# Fitting a nanobody to a methyltransferase surface

How does a nanobody grip a surface that mixes greasy side chains with polar backbone? Hydrophobic groups need snug packing, while backbone needs precisely placed hydrogen-bond partners. That is the problem posed by this SAM-dependent MTase RsmB/NOP-type domain-containing protein from unclassified Desulfobacteraceae.

The target, possibly one domain of the protein: MTGPRKAKLVELQKRTILRGYDLLKVKGTMVYATCTYHPLENEAVVDYLLKNREAELLPIETGPAGEPGLTQWQKEHYDRSLQKTVRFYPHRLDSVGFFMARIGKPG

The starting nanobody: QVQLQESGGGLVQAGGSLRLSCAASGSIFSDNTMGWYRQAPGKQRELVAVIARENAFYADSVKGRFTISRDNAKNTVYLQMDSLRPEDTAVYYCNAILLNGVSPEYWGQGTQVTVSS

Here is the predicted structure of the unmutated complex.
């Protein structure tokens, strides 16, 4: 996915996560998940939610199987709570990854 | 609405095998992630395995012993558990979420797996 197409995808993802959050019940939970590795489609989208709503990230207990989400990518800094998100890396070079963020709406 | 029903749990001796099934019904989505979590007494619920499209991911504690698979025609995910150990004793929960988007988490009610020494 390259420049203009990636930008359109990320803007759609941002609108989607905000709408999902706004429809969520107080004390409800939802998950944002993708089959991509790129931080712009993952941590950046979740960080956008955290900056625009009073959302909270909830832990996902994966043990050593998953890696925590990034709090920094190139020159971008993301909310520290993104450490609660999880990344899984494929064993195959031609496979996609998996990213998962569990999101709660506090009272 | 998505409903999940686990089955296949039970009591087994260490070294034995069990196969869990989770059937999904209701508003089924074609691009979803299904997985298994477990919760042992006094512990937090932890991820065991997840399948997203054709890719499977496992907790390190079960790699090489457990295999997750799915039958999309039946909207069913399976967890084959081999070489079971007493520390695998837990309630196993099926989970489903929408892939490449946002969804509620859908959970089954759980099935007990007990591994005796």
């Amino acid at each position: 996915m390259t420049g203009p197409r990636k930008a359109k995808l990320v803007e759609l993802q941002k609108r989607t996560i905000l709408r999902g959050y706004d429809l969520l019940k107080v004390k409800g939970t939802m998950v944002y998940a993708t089959c991509t590795y790129h931080p712009l489609e993952n941590e950046a989208v979740v960080d956008y939610l955290l900056k625009n709503r009073e959302a909270e990230l909830l832990p996902i207990e994966t043990g050593p199987a998953g890696e925590p989400g990034l709090t920094q990518w190139q020159k971008e800094h993301y909310d520290r709570s993104l450490q609660k998100t999880v990344r899984f890396y494929p064993h195959r070079l031609d496979s996609v990854g998996f990213f998962m963020a569990r999101i709660g709406k506090p009272g | 609405q998505v409903q999940l029903q686990e089955s296949g749990g039970g009591l087994v001796q260490a070294g034995g095998s069990l196969r869990l099934s989770c059937a999904a019904s209701g508003s089924i989505f074609s691009d979803n992630t299904m997985g298994w979590y477990r919760q042992a007494p006094g512990k937090q619920r932890e991820l065991v395995a997840v399948i997203a499209r054709e890719n499977a991911f496992y907790a390190d504690s079960v790699k090489g012993r457990f295999t997750i698979s799915r039958d999309n025609a039946k909207n069913t995910v399976y967890l084959q558990m081999d070489s079971l150990r007493p520390e695998d004793t837990a309630v196993y929960y099926c989970n489903a979420i929408l892939l490449n988007g946002v969804s509620p988490e859908y959970w089954g009610q759980g099935t007990q797996v007990t591994v005796s020494s």

All structures and binding outcomes here come from computational prediction, not measurement. Numbering is sequential along each chain, without an antibody scheme.

Initially, the binder's CDR3 loop hydrogen-bonds to the backbone of target V31 and A33, while CDR1 and CDR2 meet target F98. Each variant is compared with the parent sequence, the best design so far. Mutations always refer to the binder.

## Y58T+S103T

Problem: What do threonines in CDR2 and CDR3 do?

Solution: Y58T+S103T is predicted to leave binding about unchanged. Binder Y58 only grazes target A65, and T58 has no lasting contact. T103 keeps serine's backbone hydrogen bond to target V31, which needs no particular side-chain group. The parent sequence stays.

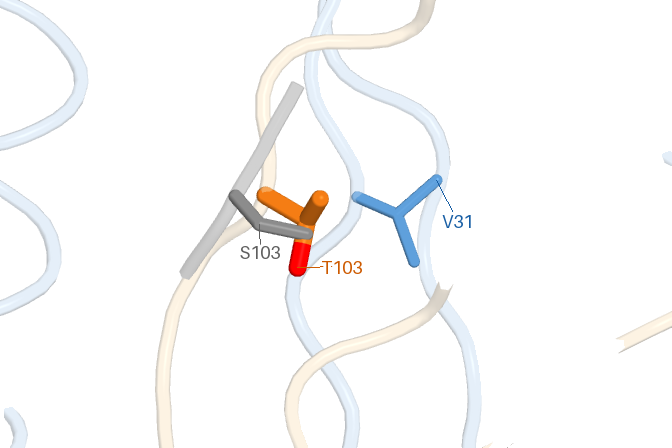
S103T beside target V31, with the old side chain gray, the new one orange and target residues blue. Each close-up shows one of several predicted models, with close polar atoms joined by dashes; the discussion ignores those that don't recur across predictions.

## N55Y+F57Y

Problem: How does CDR2 fare with two tyrosines?

Solution: N55Y+F57Y is predicted to boost binding. Binder Y55 rests against target V96, which asparagine only brushed. Y57 keeps phenylalanine's contacts with target F88 and F98 and adds Y89 and P90. Broader ring packing on this hydrophobic patch plausibly helps, though neither mutation is isolated. This becomes the parent sequence.

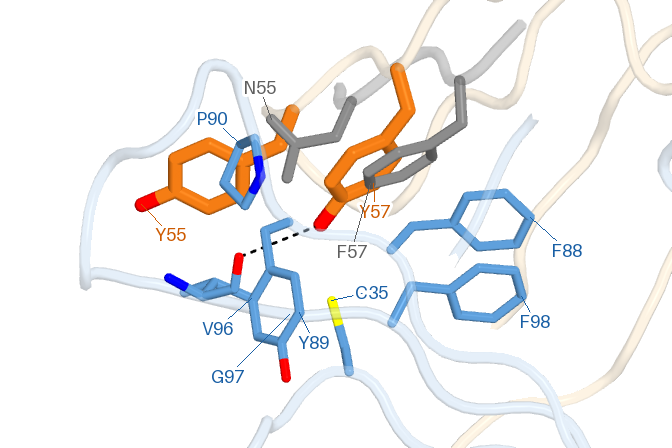
F57Y and N55Y near target F88, Y89, P90, V96 and F98.

## Y55N+N100T+V102P

Problem: What if position 55 reverts while CDR3 takes threonine and proline?

Solution: Y55N+N100T+V102P is predicted to diminish binding sharply, and no reliable pose emerges. In the parent sequence, Y55 contacts target V96, N100 bonds to target A33, and V102 nestles against target I17, M30 and Y32. Proline lacks a backbone NH and may distort the loop, but any of the three could contribute.

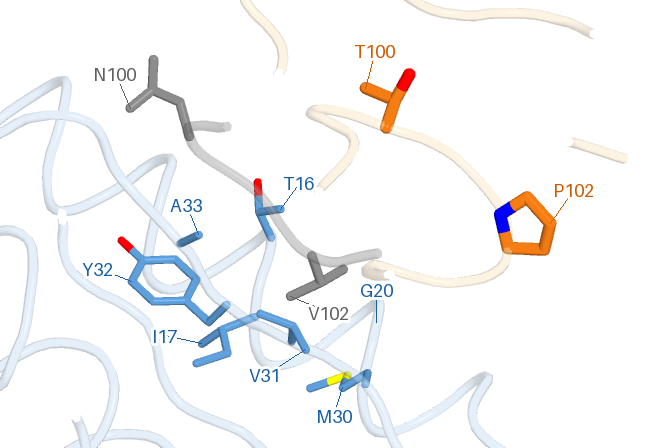
V102P and N100T overlaid on the earlier pose, near target I17, M30, Y32 and A33.

## Y57F+N100S

Problem: What follows from removing a CDR2 hydroxyl and shortening a CDR3 side chain?

Solution: A large drop in binding is predicted for Y57F+N100S. Binder F57 keeps tyrosine's packing partners, whereas S100 loses the backbone bond to target A33 and merely skims target T16. That suggests a disturbed CDR3, without ruling out a role for the hydroxyl.

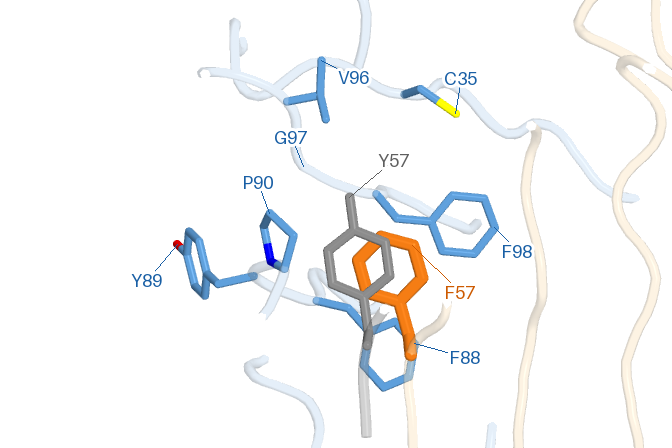
Y57F among target F88, Y89, P90 and F98.

## T33V+A52K+Y57N

Problem: How do valine in CDR1 and lysine and asparagine in CDR2 combine?

Solution: Predicted binding holds roughly steady with T33V+A52K+Y57N. Binder V33 meets target F98 as threonine did, and K52 brushes target C35, V96, G97 and F98. N57 gives up the ring's packing, only grazing target A65 and F88. The contacts do not explain why this costs so little. The parent sequence is retained.

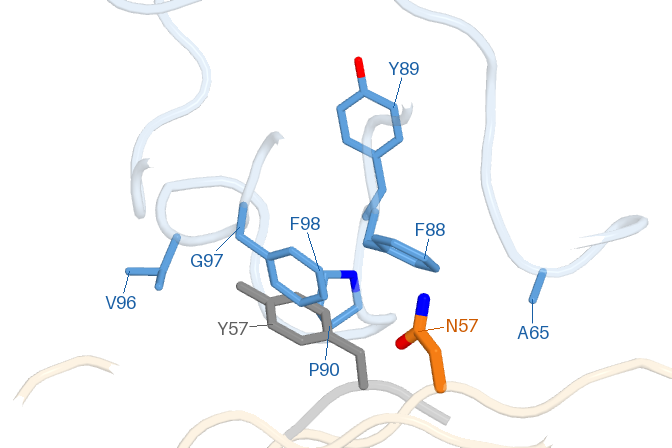
Y57N near target A65, F88, Y89, P90 and F98.

## R53G+S103P

Problem: What happens with glycine in CDR2 and proline in CDR3?

Solution: R53G+S103P is predicted to diminish binding severely, leaving no dependable pose. Glycine removes the arginine side chain that lay against target C35. Binder S103 paired with the backbone of target V31, and proline, unable to donate a hydrogen bond, probably suits that strand poorly.

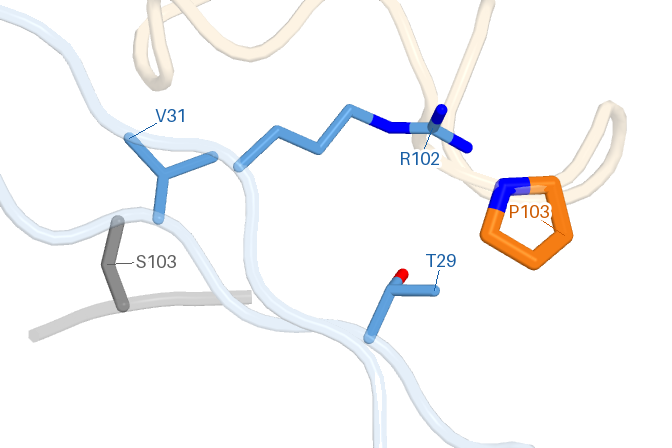
S103P overlaid on the earlier pose, beside target T29, V31 and R102.

## Y55F+G101V+S103N

Problem: What comes of phenylalanine in CDR2 with two larger CDR3 residues?

Solution: The prediction for Y55F+G101V+S103N is diminished binding. Binder F55 extends its packing from target V96 to F88, Y89, P90 and F98, and N103 still bonds to target V31. However, V101 loses glycine's backbone bond to target A33, and binder V102 slips off target Y32. A branched side chain may crowd this stretch.

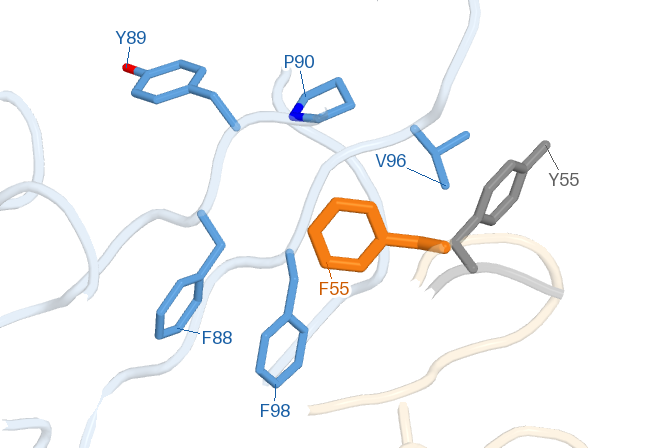
Y55F with target F88, Y89, P90, V96 and F98.

## Y57G+L99S+S103K

Problem: What if two large side chains shrink and position 103 gains a charge?

Solution: Y57G+L99S+S103K is predicted to diminish binding greatly, with no trustworthy pose. The variant strips away binder Y57's ring and the leucine that covered target A33, T34, C35 and F98. Losing both hydrophobic contacts may be too much, and lysine's effect cannot be separated.

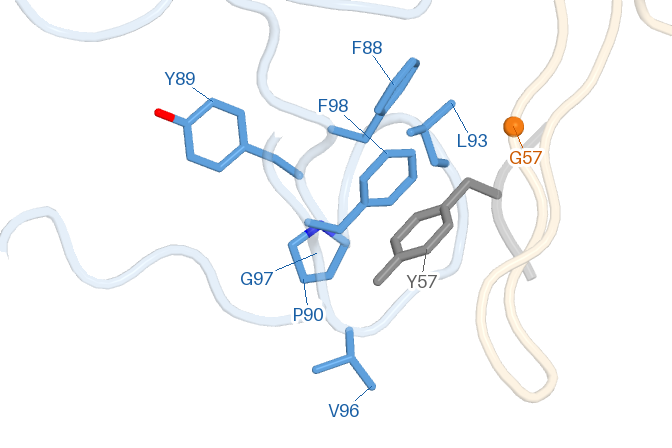
Y57G near target F88, Y89, P90 and F98.

## T33I+A52S

Problem: How do isoleucine in CDR1 and serine in CDR2 perform?

Solution: T33I+A52S is predicted to boost binding. Binder I33 keeps threonine's contact with target F98 and also reaches target C35 and M100. S52 settles against target F98, whereas alanine only grazed C35. Fuller packing around that ring may outweigh the loss of binder G101's bond to target A33. Both mutations enter the parent sequence.

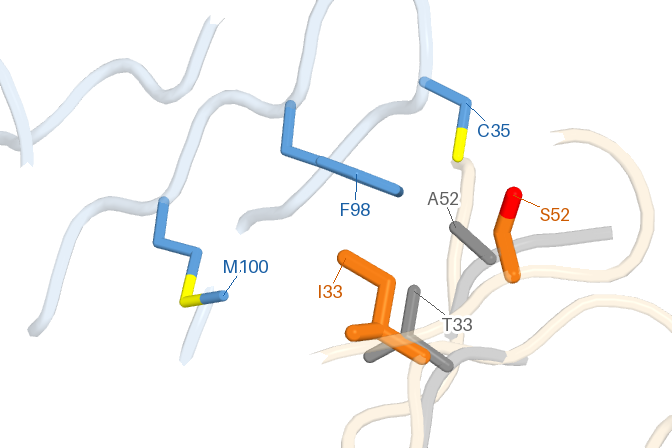
T33I and A52S around target C35, F98 and M100.

## F29V+A56T

Problem: What do mutations at the interface's fringe do?

Solution: F29V+A56T is predicted to diminish binding. Binder position 29 has no stable target contact either way, and T56 loses alanine's faint touch on target P90. The pose shifts, with framework L47 leaving target T62, A65 and F88 for E61. The cause is probably indirect.

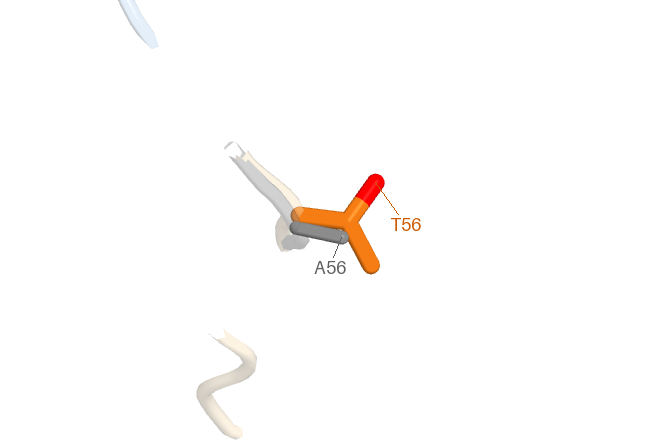
A56T, with the old binder overlaid on the new pose and no target residue close enough to draw.

## L99D+S103Q

Problem: How does CDR3 respond to aspartate and glutamine?

Solution: Modelled binding falls steeply with L99D+S103Q, and no convincing pose remains. Binder L99 lay against target A33, T34 and C35, where a carboxylate would shed water with no positive partner. Glutamine may also disturb position 103's pairing with target V31.

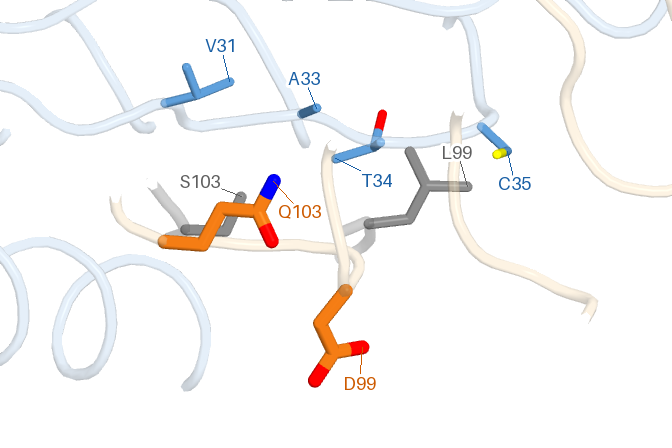
L99D and S103Q beside target V31, A33, T34 and C35.

## I33Y+I97S

Problem: What if CDR1 gains a ring while CDR3 trades isoleucine for serine?

Solution: I33Y+I97S is predicted to diminish binding markedly. Binder Y33 keeps target F98 and M100, exchanging C35 for V31 and A33. S97 barely reaches target V31, where isoleucine packed against both V31 and M100. A small polar residue likely covers these greasy side chains poorly, though tyrosine's bulk could also hurt.

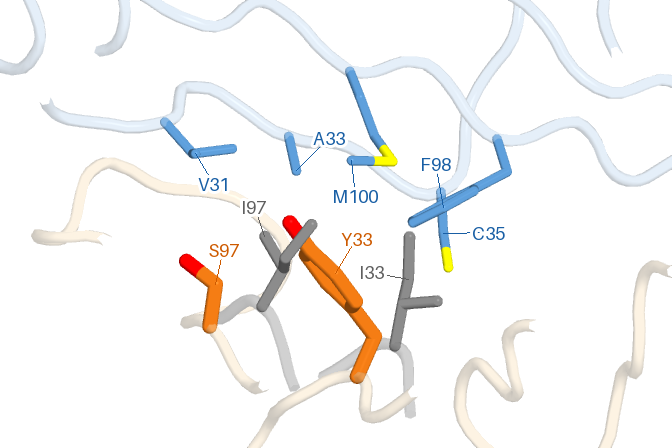
I33Y and I97S near target V31, A33, C35, F98 and M100.

## I28T+F29V+I97L

Problem: What happens when two CDR1 mutations accompany leucine in CDR3?

Solution: A boost in binding is predicted for I28T+F29V+I97L. Binder positions 28 and 29 stay clear of the target. L97 retains target V31 and M100 and adds A33, while binder G101 regains its bond to target A33. Leucine's shape may fit better, although CDR1 could contribute indirectly. All three join the parent sequence.

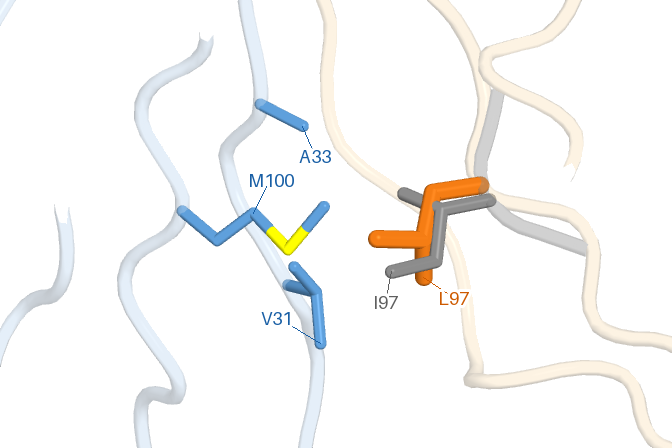
I97L with target V31, A33 and M100.

## I51Y+G101I

Problem: What does extra bulk at positions 51 and 101 do?

Solution: I51Y+G101I is predicted to diminish binding. Binder position 51 only skims target F98 before and after. I101 loses the backbone bond to target A33, as V101 did, again suggesting that branched residues fit badly here.

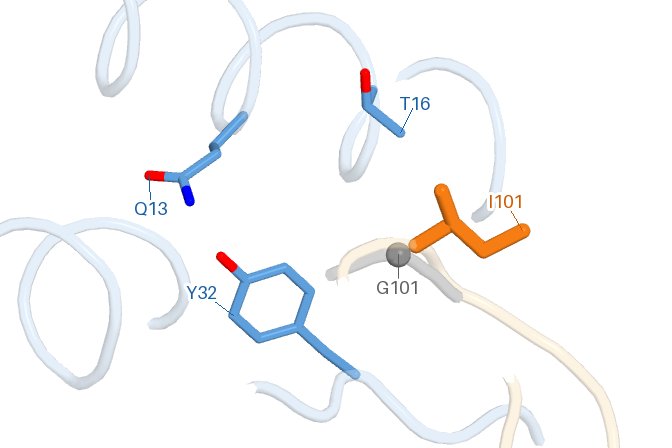
G101I near target Q13, T16 and Y32.

## I33V+Y57T

Problem: How do smaller side chains in CDR1 and CDR2 fare?

Solution: Binding is expected to diminish substantially with I33V+Y57T. Binder V33 keeps target F98 but loses A33 and T34. T57 holds only F88 of tyrosine's broad patch. Thinner packing is a plausible cause, though an earlier variant tolerated V33 and N57 alongside K52, so context seems to matter.

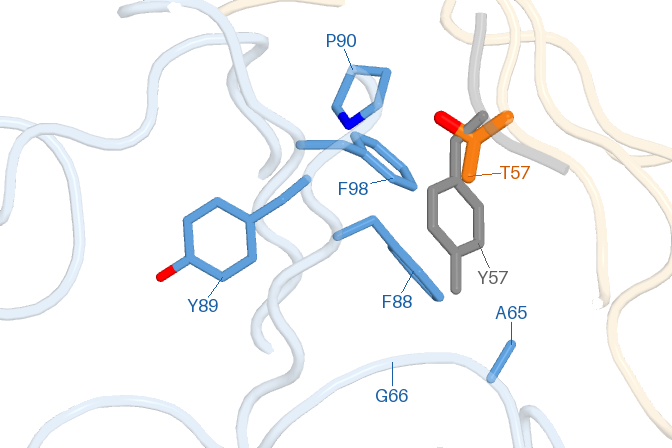
Y57T near target A65, F88, Y89, P90 and F98.

## D31N+N100G

Problem: What if CDR1 loses a charge and CDR3 loses a side chain?

Solution: D31N+N100G makes little difference to predicted binding. Binder position 31 remains out of contact, and G100 preserves asparagine's backbone bonds to target Q13 and A33. Both residues readily adopt backbone angles that serine and threonine disfavor, which may explain the pattern at this position. The parent sequence stands.

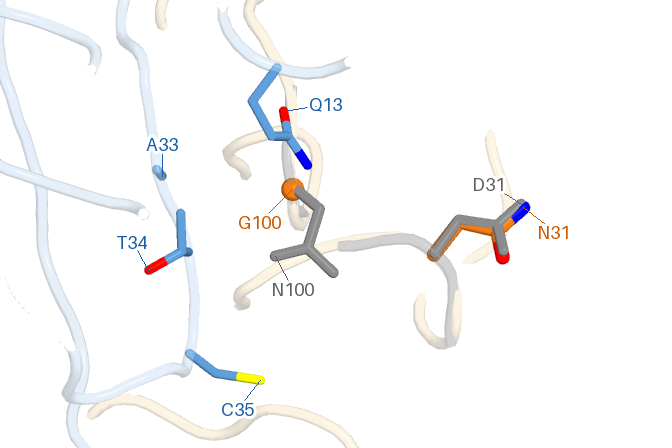
N100G and D31N, with target Q13, A33, T34 and C35.

## Y57M+N100T

Problem: What do methionine in CDR2 and threonine in CDR3 bring?

Solution: Y57M+N100T is predicted to diminish binding drastically, without a credible pose. Methionine replaces the ring spanning target A65, F88, Y89, P90 and F98. Threonine may strain the backbone that bonded to target Q13 and A33, but their effects are not separated.

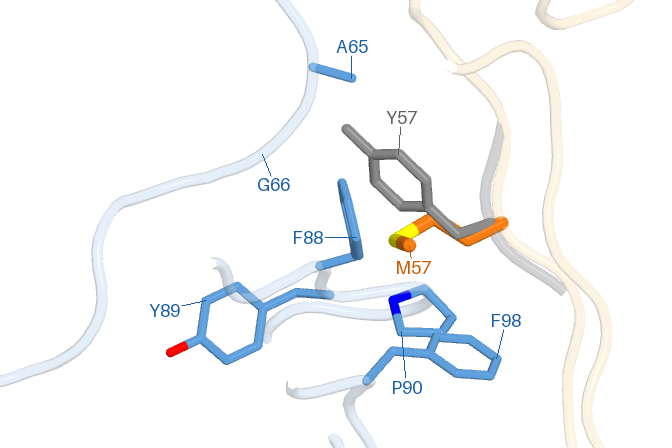
Y57M overlaid on the earlier pose, near target A65, F88, Y89, P90 and F98.

## What this target wants

The best design carries I28T+F29V+T33I+A52S+N55Y+F57Y+I97L. It has a confidently modelled interface and is predicted to bind far better than the start.

Its sequence: QVQLQESGGGLVQAGGSLRLSCAASGSTVSDNIMGWYRQAPGKQRELVAVISREYAYYADSVKGRFTISRDNAKNTVYLQMDSLRPEDTAVYYCNALLLNGVSPEYWGQGTQVTVSS

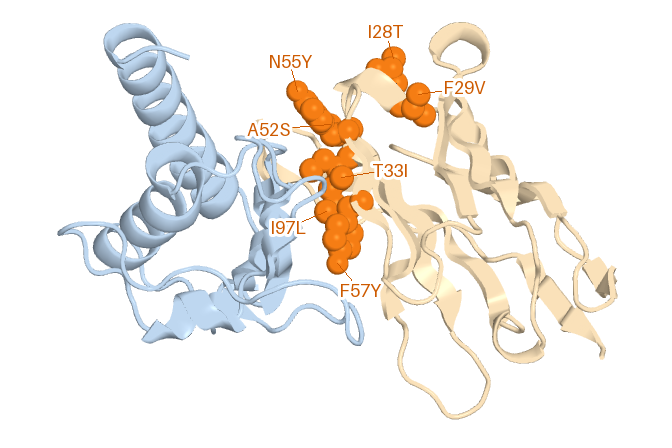
The final complex, with the target pale blue, the binder pale orange and side chains that differ from the start as orange spheres.

The predictions favor hydrophobic packing around target F98 and the neighboring strand: binder I33, L97 and L99, supported by V50 and small S52. Tyrosines at binder 55 and 57 cover target V96, F88, Y89 and P90, while framework L47 holds the loop at target T62.

They also favor a CDR3 backbone that pairs with target V31 and A33, using asparagine or glycine at binder 100, glycine at 101, and serine or threonine at 103. Binder V102 packs against target I17, M30 and Y32, and binder E105 forms a salt bridge with target R102.

Because the mutations come in combinations, the cautions are inferences. The predictions argue against proline at binder 102 or 103, branched residues at 101, serine or threonine at 100, polar replacements at 97 or 99 and, in most settings, losing the tyrosine at 57.